# Side-chain swaps in an antibody Fv against an SMI1/KNR4 family protein

Target, an SMI1/KNR4 family protein from Gammaproteobacteria (possibly a single domain): MFQNTFKPFSEDELPQGFNYPVKYLELSKNLKPLHSIPYFSWWFYDAVEPLDETMEIYFSLTGCKNLIVFARDGDWAACFDATDYSGDPKVLVYDLGNRENHYEKKILMNG

Starting Fv: VH: EVQLVESGGGLVQPGGSLKLSCAASGFTFSFASMNWVRQAPGKGLEWVARIEAEMDSYDTYYADSVKDRFTISRDDSKNTAYLQMNNLKTEDTAVYYCARGAPYSPYIILYWGQGTLVTVSS VL: QTVVTQEPSLTVSPGGTVTLTCGSSTGAVTNSDHANWVQQKPGQAPRGLIGSTNYRISGTPARFSGSLLGGKAALTLSGVQPEDEAEYYCLLINRDGAVFGGGTKLTVL

The two are predicted to dock like this:
């Protein structure tokens, strides 16, 4: 089953100065461009709990305080760096099953 | 108000079957993993099974003691998790609790139901 | 099969401090074991206190804290109250399943 839209954390919950990438917001309203990518398995996250509580949970899971989770693939979680105010924040990807596994990446929306 | 209400317990003979239900309300059910945990009379807690949310492809996991006899499932349109128990044994006698994981991870169990009793006896 | 080991019973005076521990037969407990702590009072359903080592679940009193200590998960109660008399279960969770410890009966005298 393909995901068609998702609901980001609301802008009034975001840390001051942090902005989502424009492409992330575009995808939240229409994921169809990603449906043509073979073997794409990431699920974009709906905000169903307050952001501050979610960040506390992710601090416990990852050891990093400044994560805004936006997508999952199994135990792998993709998170924006909430301290990156460039409008194209770094992405930190964590293995929730093994806290020592993670890497950083600038988001490139290779559709 | 978060609520988890288990039902479907009862008395059954060895070799029989039961299906337990866990009706959920007060949270976004479709984003939470769901667990079954049991407690035999006078004993400790034993984890039985987990079903993940849609974002984790509804993956299922079982304790070795129940593997191939029990099936966990969910119906997100009804906000309900299920445990189908087949080929029941006397050692399956327990109170069965459903428990809700955090919506963002199966590694944190947040809320517990009140339990339903299953008695397997001749 | 992984065995999770807890003290069978502990006693503490009101206002005192007590630490419950949770060890694993497979080796040192780490943050990747995602220890949860669950309270159960007689005749009641279990109640989650702590998730993933140190996350205090909403409604858990501040006197409860979770940590790793000497290769084990630990639940520390500071300023124990009479209502804390209960059984406490440690649950280690991984991708493929979960295992409960045998529980610690905490007596407050």
């Amino acid at each position: 089953m393909f995901q068609n839209t998702f609901k980001p954390f609301s802008e009034d919950e975001l840390p001051q100065g942090f902005n989502y990438p424009v492409k992330y917001l575009e995808l939240s309203k229409n994921l169809k461009p990603l449906h043509s990518i073979p073997y794409f398995s990431w699920w974009f996250y709906d905000a169903v709990e307050p952001l501050d509580e979610t960040m506390e949970i992710y601090f416990s899971l990852t050891g990093c305080k400044n994560l805004i989770v936006f997508a999952r693939d199994g135990d792998w979680a993709a998170c924006f760096d909430a301290t990156d105010y460039s409008g194209d924040p770094k992405v930190l990807v964590y293995d929730l099953g093994n806290r020592e596994n993670h890497y950083e990446k600038k988001i490139l929306m290779n559709g | 108000e978060v609520q988890l209400v288990e039902s479907g317990g009862g008395l059954v003979q060895p070799g029989g079957s039961l299906k337990l239900s866990c009706a959920a309300s007060g949270f976004t059910f479709s984003f939470a993993s769901m667990n079954w945990v049991r407690q035999a009379p006078g004993k400790g807690l034993e984890w039985v099974a987990r079903i993940e949310a849609e974002m984790d492809s509804y993956d299922t996991y079982y304790a070795d003691s129940v593997k191939d006899r029990f099936t966990i499932s969910r119906d997100d349109s009804k906000n309900t998790a299920y445990l189908q128990m087949n080929n029941l044994k006397t050692e399956d006698t327990a109170v069965y609790y459903c428990a809700r994981g955090a919506p963002y991870s199966p590694y944190i169990i947040l809320y517990w139901g009140q339990g339903t009793l299953v008695t397997v006896s001749s | 099969q992984t065995v999770v080991t807890q003290e069978p019973s502990l006693t503490v005076s009101p206002g005192g401090t007590v630490t419950l521990t949770c060890g694993s037969s497979t080796g040192a407990v780490t943050n990747s074991d995602h220890a949860n702590w669950v309270q159960q009072k007689p005749g009641q359903a279990p109640r989650g206190l702590i998730g993933s080592t140190n996350y205090r679940i909403s409604g858990t009193p501040a006197r409860f804290s979770g940590s790793l200590l000497g290769g084990k998960a630990a639940l520390t109660l500071s300023g124990v109250q009479p209502e804390d008399e209960a059984e406490y279960y440690c649950l280690l969770i991984n991708r493929d399943g979960a295992v409960f410890g045998g529980g610690t009966k905490l007596t407050v005298l």

The site comprised a helical face (E53, E56, I57, S60, L61), a loop with hydrophobic and acidic residues (W43, Y45, D46, V48, E49), and strand and loop segments spanning R72 to D75 and D95 to R99. Binder residues are marked HC (heavy chain) or LC (light chain), and unmarked residues belong to the target. Numbering is sequential along each chain. All structures and outcomes were predicted, with no affinity measurements behind them.

## Step 1: LC R95H

The first swap was R to H at LC position 95, where arginine lay against D75. The variant ranked lower than the start, which remained the running best. Its binding mode was uncertain, but histidine may have lacked the reach and charge to complement the aspartate.

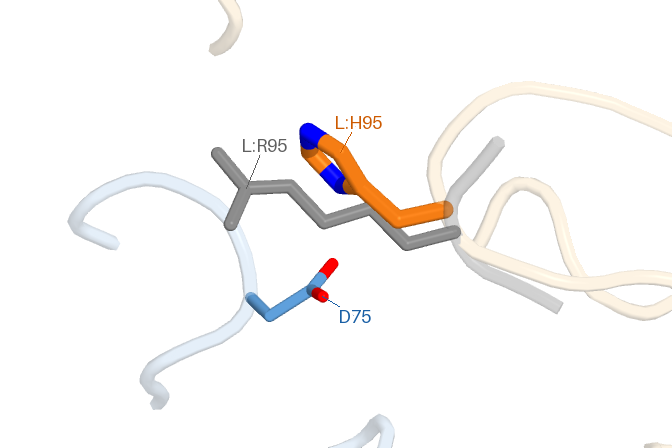
LC R95H beside target D75, with the old side chain gray, the new one orange and target residues blue. Each close-up shows one of several predicted models, with close polar atoms joined by dashes; a bond that most other predictions lack is treated as absent in the text.

## Step 2: HC A102Y and Y107W

This step combined A to Y at HC position 102 with Y to W at HC position 107. The alanine had grazed I57, while the tyrosine hydrogen-bonded to D75 and rested on L96 and G97. Predicted binding was essentially unchanged, and neither swap was kept.

HC Y102 contacted E49 and I57 and hydrogen-bonded to T54. HC W107 stayed against D75 and L96 without the hydrogen bond, and bonds from HC Y104 to R72 and LC N54 to S60 disappeared. Gains and losses may have cancelled.

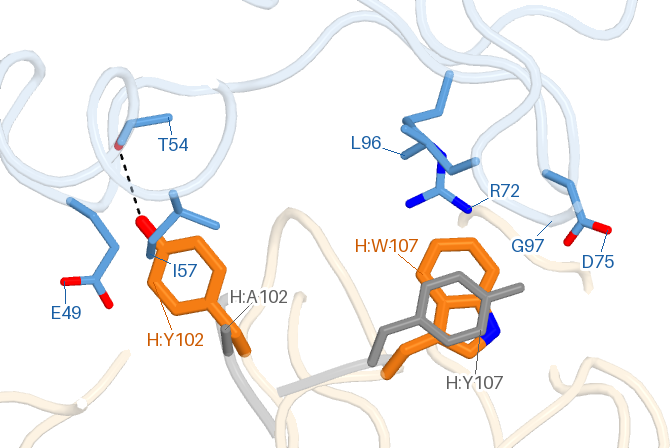
HC A102Y and Y107W among target E49, T54, I57, D75 and L96.

## Step 3: HC D56Y and LC H34L

The swaps were D to Y at HC position 56 and H to L at LC position 34. The aspartate had formed a salt bridge with R72, and the histidine a hydrogen bond to the L96 backbone. The pair underperformed in silico and was dropped. No reliable placement emerged. Tyrosine lacks the charge and leucine the polar group for those interactions, so either swap could have been responsible.

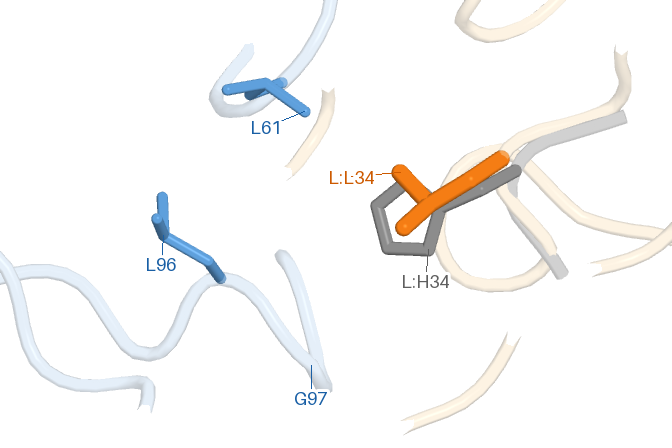
LC H34L, overlaid on the earlier design's pose, with target L61, L96 and G97.

## Step 4: HC E52R and P103Y

Here E to R at HC position 52 accompanied P to Y at HC position 103. The glutamate had made no consistent target contact, and the proline sat against V48 and E49. Predicted binding was greatly improved, and the variant became the running best.

HC R52 formed a salt bridge with D75, despite lying near the positive R72, and HC Y103 covered V48 and E49. LC S32 gained a hydrogen bond to N98, as did LC H34 to the G97 backbone, while HC T28 loosened from V48 and HC R100 lost its bridge to E49. Charge complementarity and a broader aromatic surface were both plausible causes, but their contributions could not be separated.

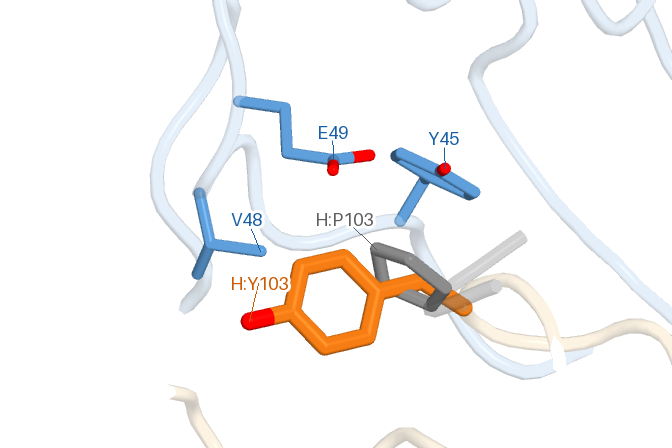
HC P103Y with target Y45, V48 and E49.

## Step 5: HC D56S and LC H34Q

Next came D to S at HC position 56 and H to Q at LC position 34. In the running best, the aspartate only brushed G74, while the histidine hydrogen-bonded to the L96 and G97 backbones. The variant ranked far lower and was discarded. It could not be placed with confidence, leaving the lost charge and the lost ring as possible explanations.

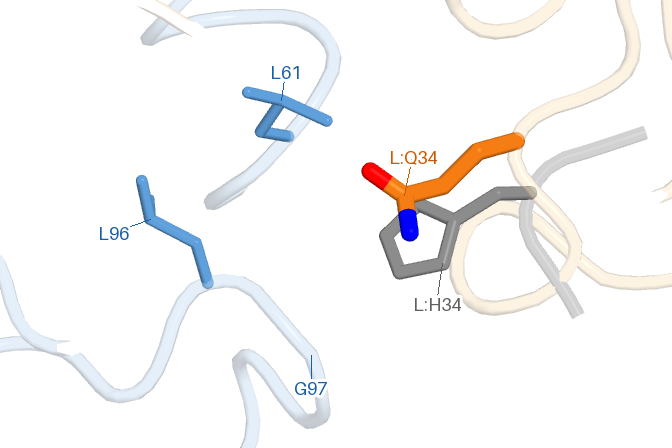
LC H34Q with target L61, L96 and G97.

## Step 6: HC D56N

A lone swap, D to N at HC position 56, neutralized the side chain bordering G74. It was far inferior by the score and was not retained.

HC N56 hydrogen-bonded to the G74 backbone, and the LC gained bonds to R99 and S60. However, LC H34 lost its bond to G97 and LC S32 its packing against N98. These mixed changes did not readily explain so large a drop. Because asparagine nearly matches aspartate in shape, the charge probably mattered, perhaps by easing repulsion between HC R52 and target R72.

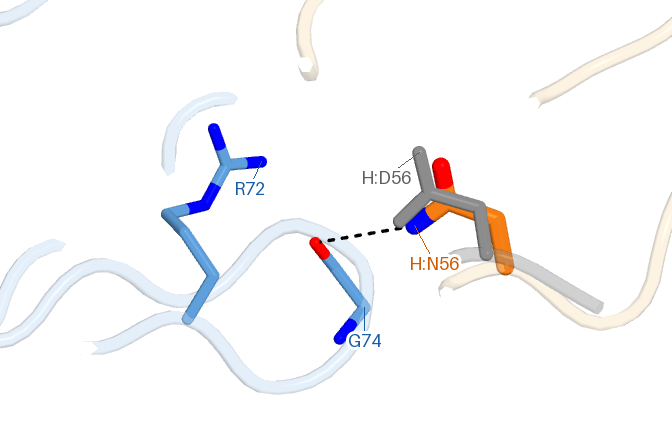
HC D56N with target R72 and G74.

## Step 7: HC T28V and Y103N

This step paired T to V at HC position 28, at the fringe of V48, with Y to N at HC position 103, which covered V48 and E49. Predicted binding was reduced, so the running best stood. HC V28 settled against V48, HC N103 hydrogen-bonded to E49, and HC R100 regained its salt bridge. These gains may not have repaid the loss of the ring, although neither swap was tested alone.

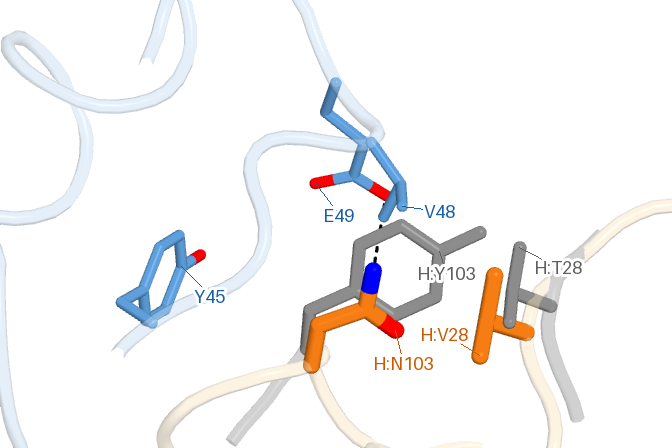
HC T28V and Y103N with target Y45, V48 and E49.

## Step 8: HC Y103F and LC Y55T

Two tyrosines were exchanged, Y to F at HC position 103 and Y to T at LC position 55. The former had contacted V48 and E49, the latter E56 and I57. The variant underperformed severely in silico and was set aside. Its pose was unresolved. Removing the ring from the helix was the larger chemical change, but the missing HC hydroxyl could also have contributed.

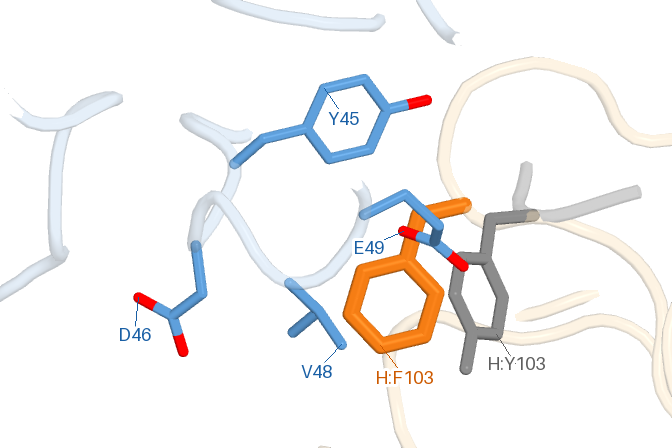
HC Y103F with target Y45, D46, V48 and E49.

## Step 9: HC M55T and Y103V

The swaps were M to T at HC position 55, which touched W43 and R72, and Y to V at HC position 103, over V48 and E49. This combination ranked lower and was not carried forward. HC T55 retained only W43 and HC V103 only E49, suggesting that the short, branched side chains spanned too little surface.

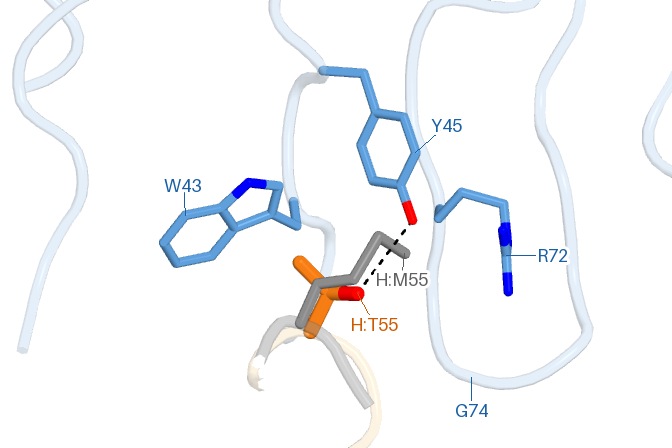
HC M55T with target W43, Y45, R72 and G74.

## Step 10: LC S52Y

S to Y at LC position 52 enlarged a residue in marginal contact with S60 and L61. The swap was expected to hurt binding, and serine stayed. The tyrosine lay across I57, S60 and L61, and other LC residues gained packing against G97. Yet HC Y107 lost L96, LC S32 loosened from N98, and LC H34 lost its bond to G97. Added bulk at the helix may have disturbed the fit at the neighboring loop.

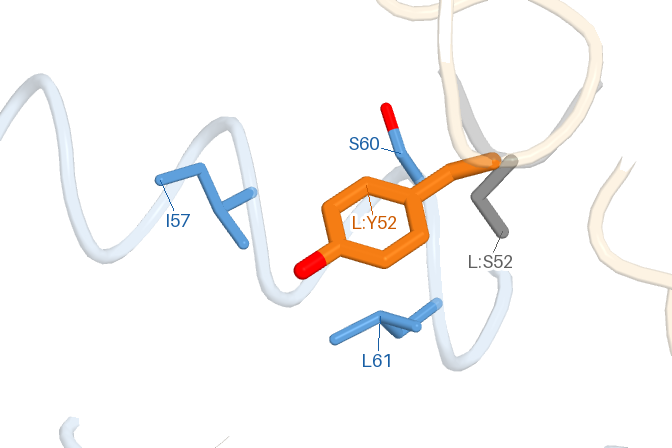
LC S52Y with target I57, S60 and L61.

## Step 11: LC S32T

S to T at LC position 32 added a methyl group to a residue that touched and hydrogen-bonded to N98. The variant outperformed the running best in silico and replaced it. LC T32 rested against N98 without the hydrogen bond, and LC H34 gained packing against G97. A closer fit along this loop apparently outweighed the lost bond.

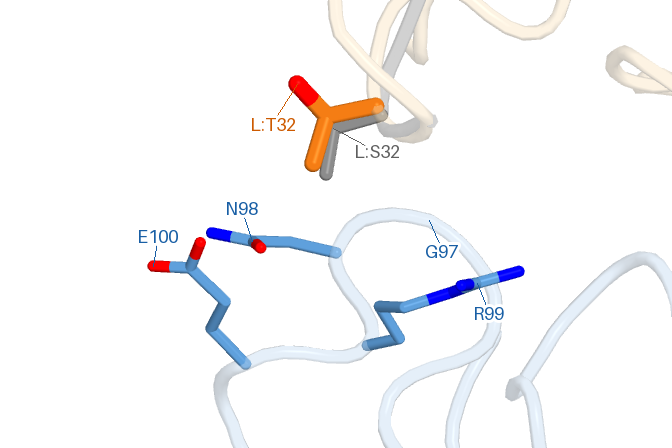
LC S32T with target G97, N98, R99 and E100.

## Step 12: HC Y103A and LC S52D

Y to A at HC position 103 was combined with S to D at LC position 52. The tyrosine had covered V48 and E49, and the serine had skimmed S60 and L61. Predicted binding was sharply reduced, and both swaps were dropped.

HC A103 scarcely reached E49. LC D52 hydrogen-bonded to S60 and the L61 backbone, while HC T28 returned to V48 and HC D56 to R72. The lost aromatic surface, the cost of partly burying a carboxylate, or both could have outweighed these gains.

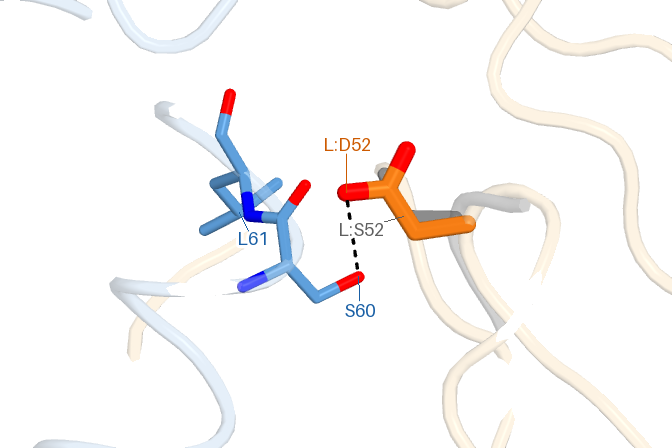
LC S52D with target S60 and L61.

## Step 13: HC F31K

The swap F to K at HC position 31 replaced a ring lying against D46 and V48. This variant ranked higher and became the running best. HC K31 formed a salt bridge with D46 while still touching V48, and the LC S52 backbone gained a hydrogen bond to S60. Lysine probably suited this mixed patch by offering a charged tip to the acid and a hydrocarbon stem to the valine.

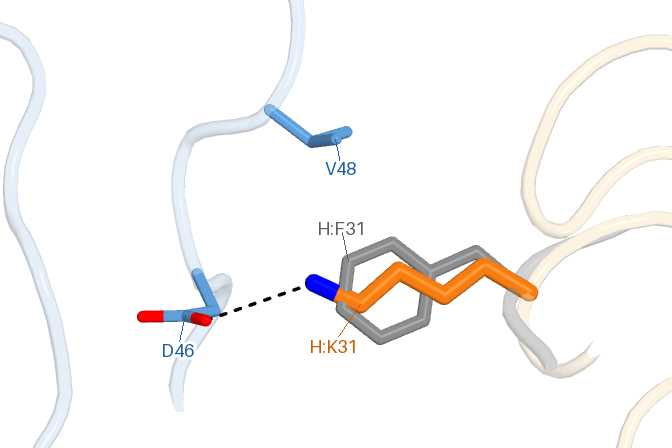
HC F31K with target D46 and V48.

## Step 14: HC Y104D and P106Y

This step made Y to D at HC position 104 and P to Y at HC position 106. The tyrosine had contacted W43 and Y45, with its backbone bonded to R72, and the proline had just reached D75. The pair was inferior by the score and was not adopted. HC D104 kept the backbone bond and hydrogen-bonded to Y45 but lost W43, while HC Y106 hydrogen-bonded to D75. The new polar contacts may have been a poor substitute for aromatic packing, though the swaps were not separated.

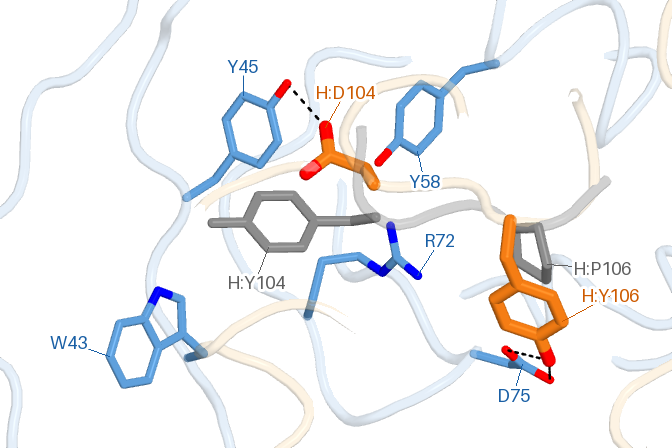
HC Y104D and P106Y with target W43, Y45, Y58, R72 and D75.

## Step 15: LC Y55W

Y to W at LC position 55 enlarged the ring lying on E56 and I57. The variant ranked far lower, leaving the running best in place. LC W55 touched the same residues, but HC Y104 lost W43, HC Y107 lost L61, and HC M55 gained R72. The larger ring may have shifted the Fv, although the contacts only partly explained the size of the drop.

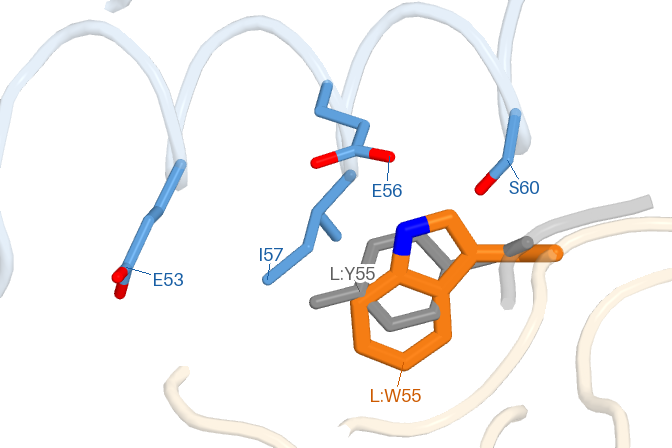
LC Y55W with target E53, E56, I57 and S60.

## The design with HC F31K, E52R, P103Y and LC S32T

The overall best design, from step 13, ranked far above the start and had a confidently predicted interface.

Final Fv: VH: EVQLVESGGGLVQPGGSLKLSCAASGFTFSKASMNWVRQAPGKGLEWVARIRAEMDSYDTYYADSVKDRFTISRDDSKNTAYLQMNNLKTEDTAVYYCARGAYYSPYIILYWGQGTLVTVSS VL: QTVVTQEPSLTVSPGGTVTLTCGSSTGAVTNTDHANWVQQKPGQAPRGLIGSTNYRISGTPARFSGSLLGGKAALTLSGVQPEDEAEYYCLLINRDGAVFGGGTKLTVL

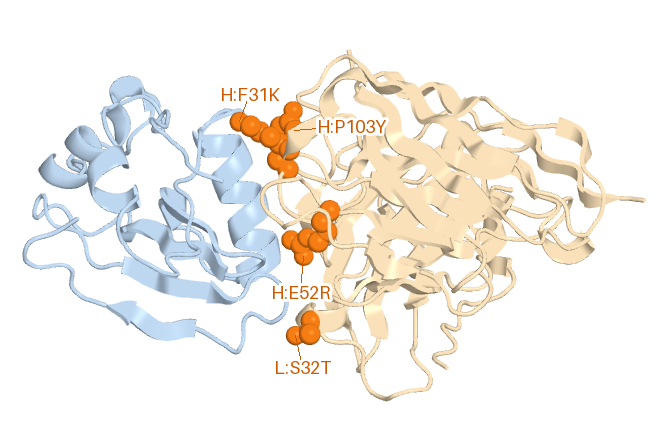
The final complex, with the target pale blue, the binder pale orange and side chains differing from the start as orange spheres.

## What the predictions favored

The predictions favored positive side chains facing the target's aspartates: HC K31 at D46, HC R52 at D75, and LC R95 at D75 and D95. They also favored retaining the acidic HC D56 near R72, despite its sparse direct contact.

Tyrosines carried much of the modelled packing, with HC Y103 on V48 and E49, HC Y104 on W43 and Y45, HC Y107 around D75 and L96, and LC Y55 on E56 and I57. Hydrophobic HC M55 and HC I108 covered W43 and I57, respectively. The evidence for HC R52 and the HC tyrosines came only from paired swaps. Along G97 and N98, the preferred residues were a hydrogen-bonding histidine at LC position 34 and a compact threonine at LC position 32.

The predictions argued against neutralizing HC D56, adding bulk at LC positions 52 or 55, and, less directly, trading interface rings for small side chains. Extra hydrogen bonds alone were a poor guide, since several variants gained them and still ranked lower.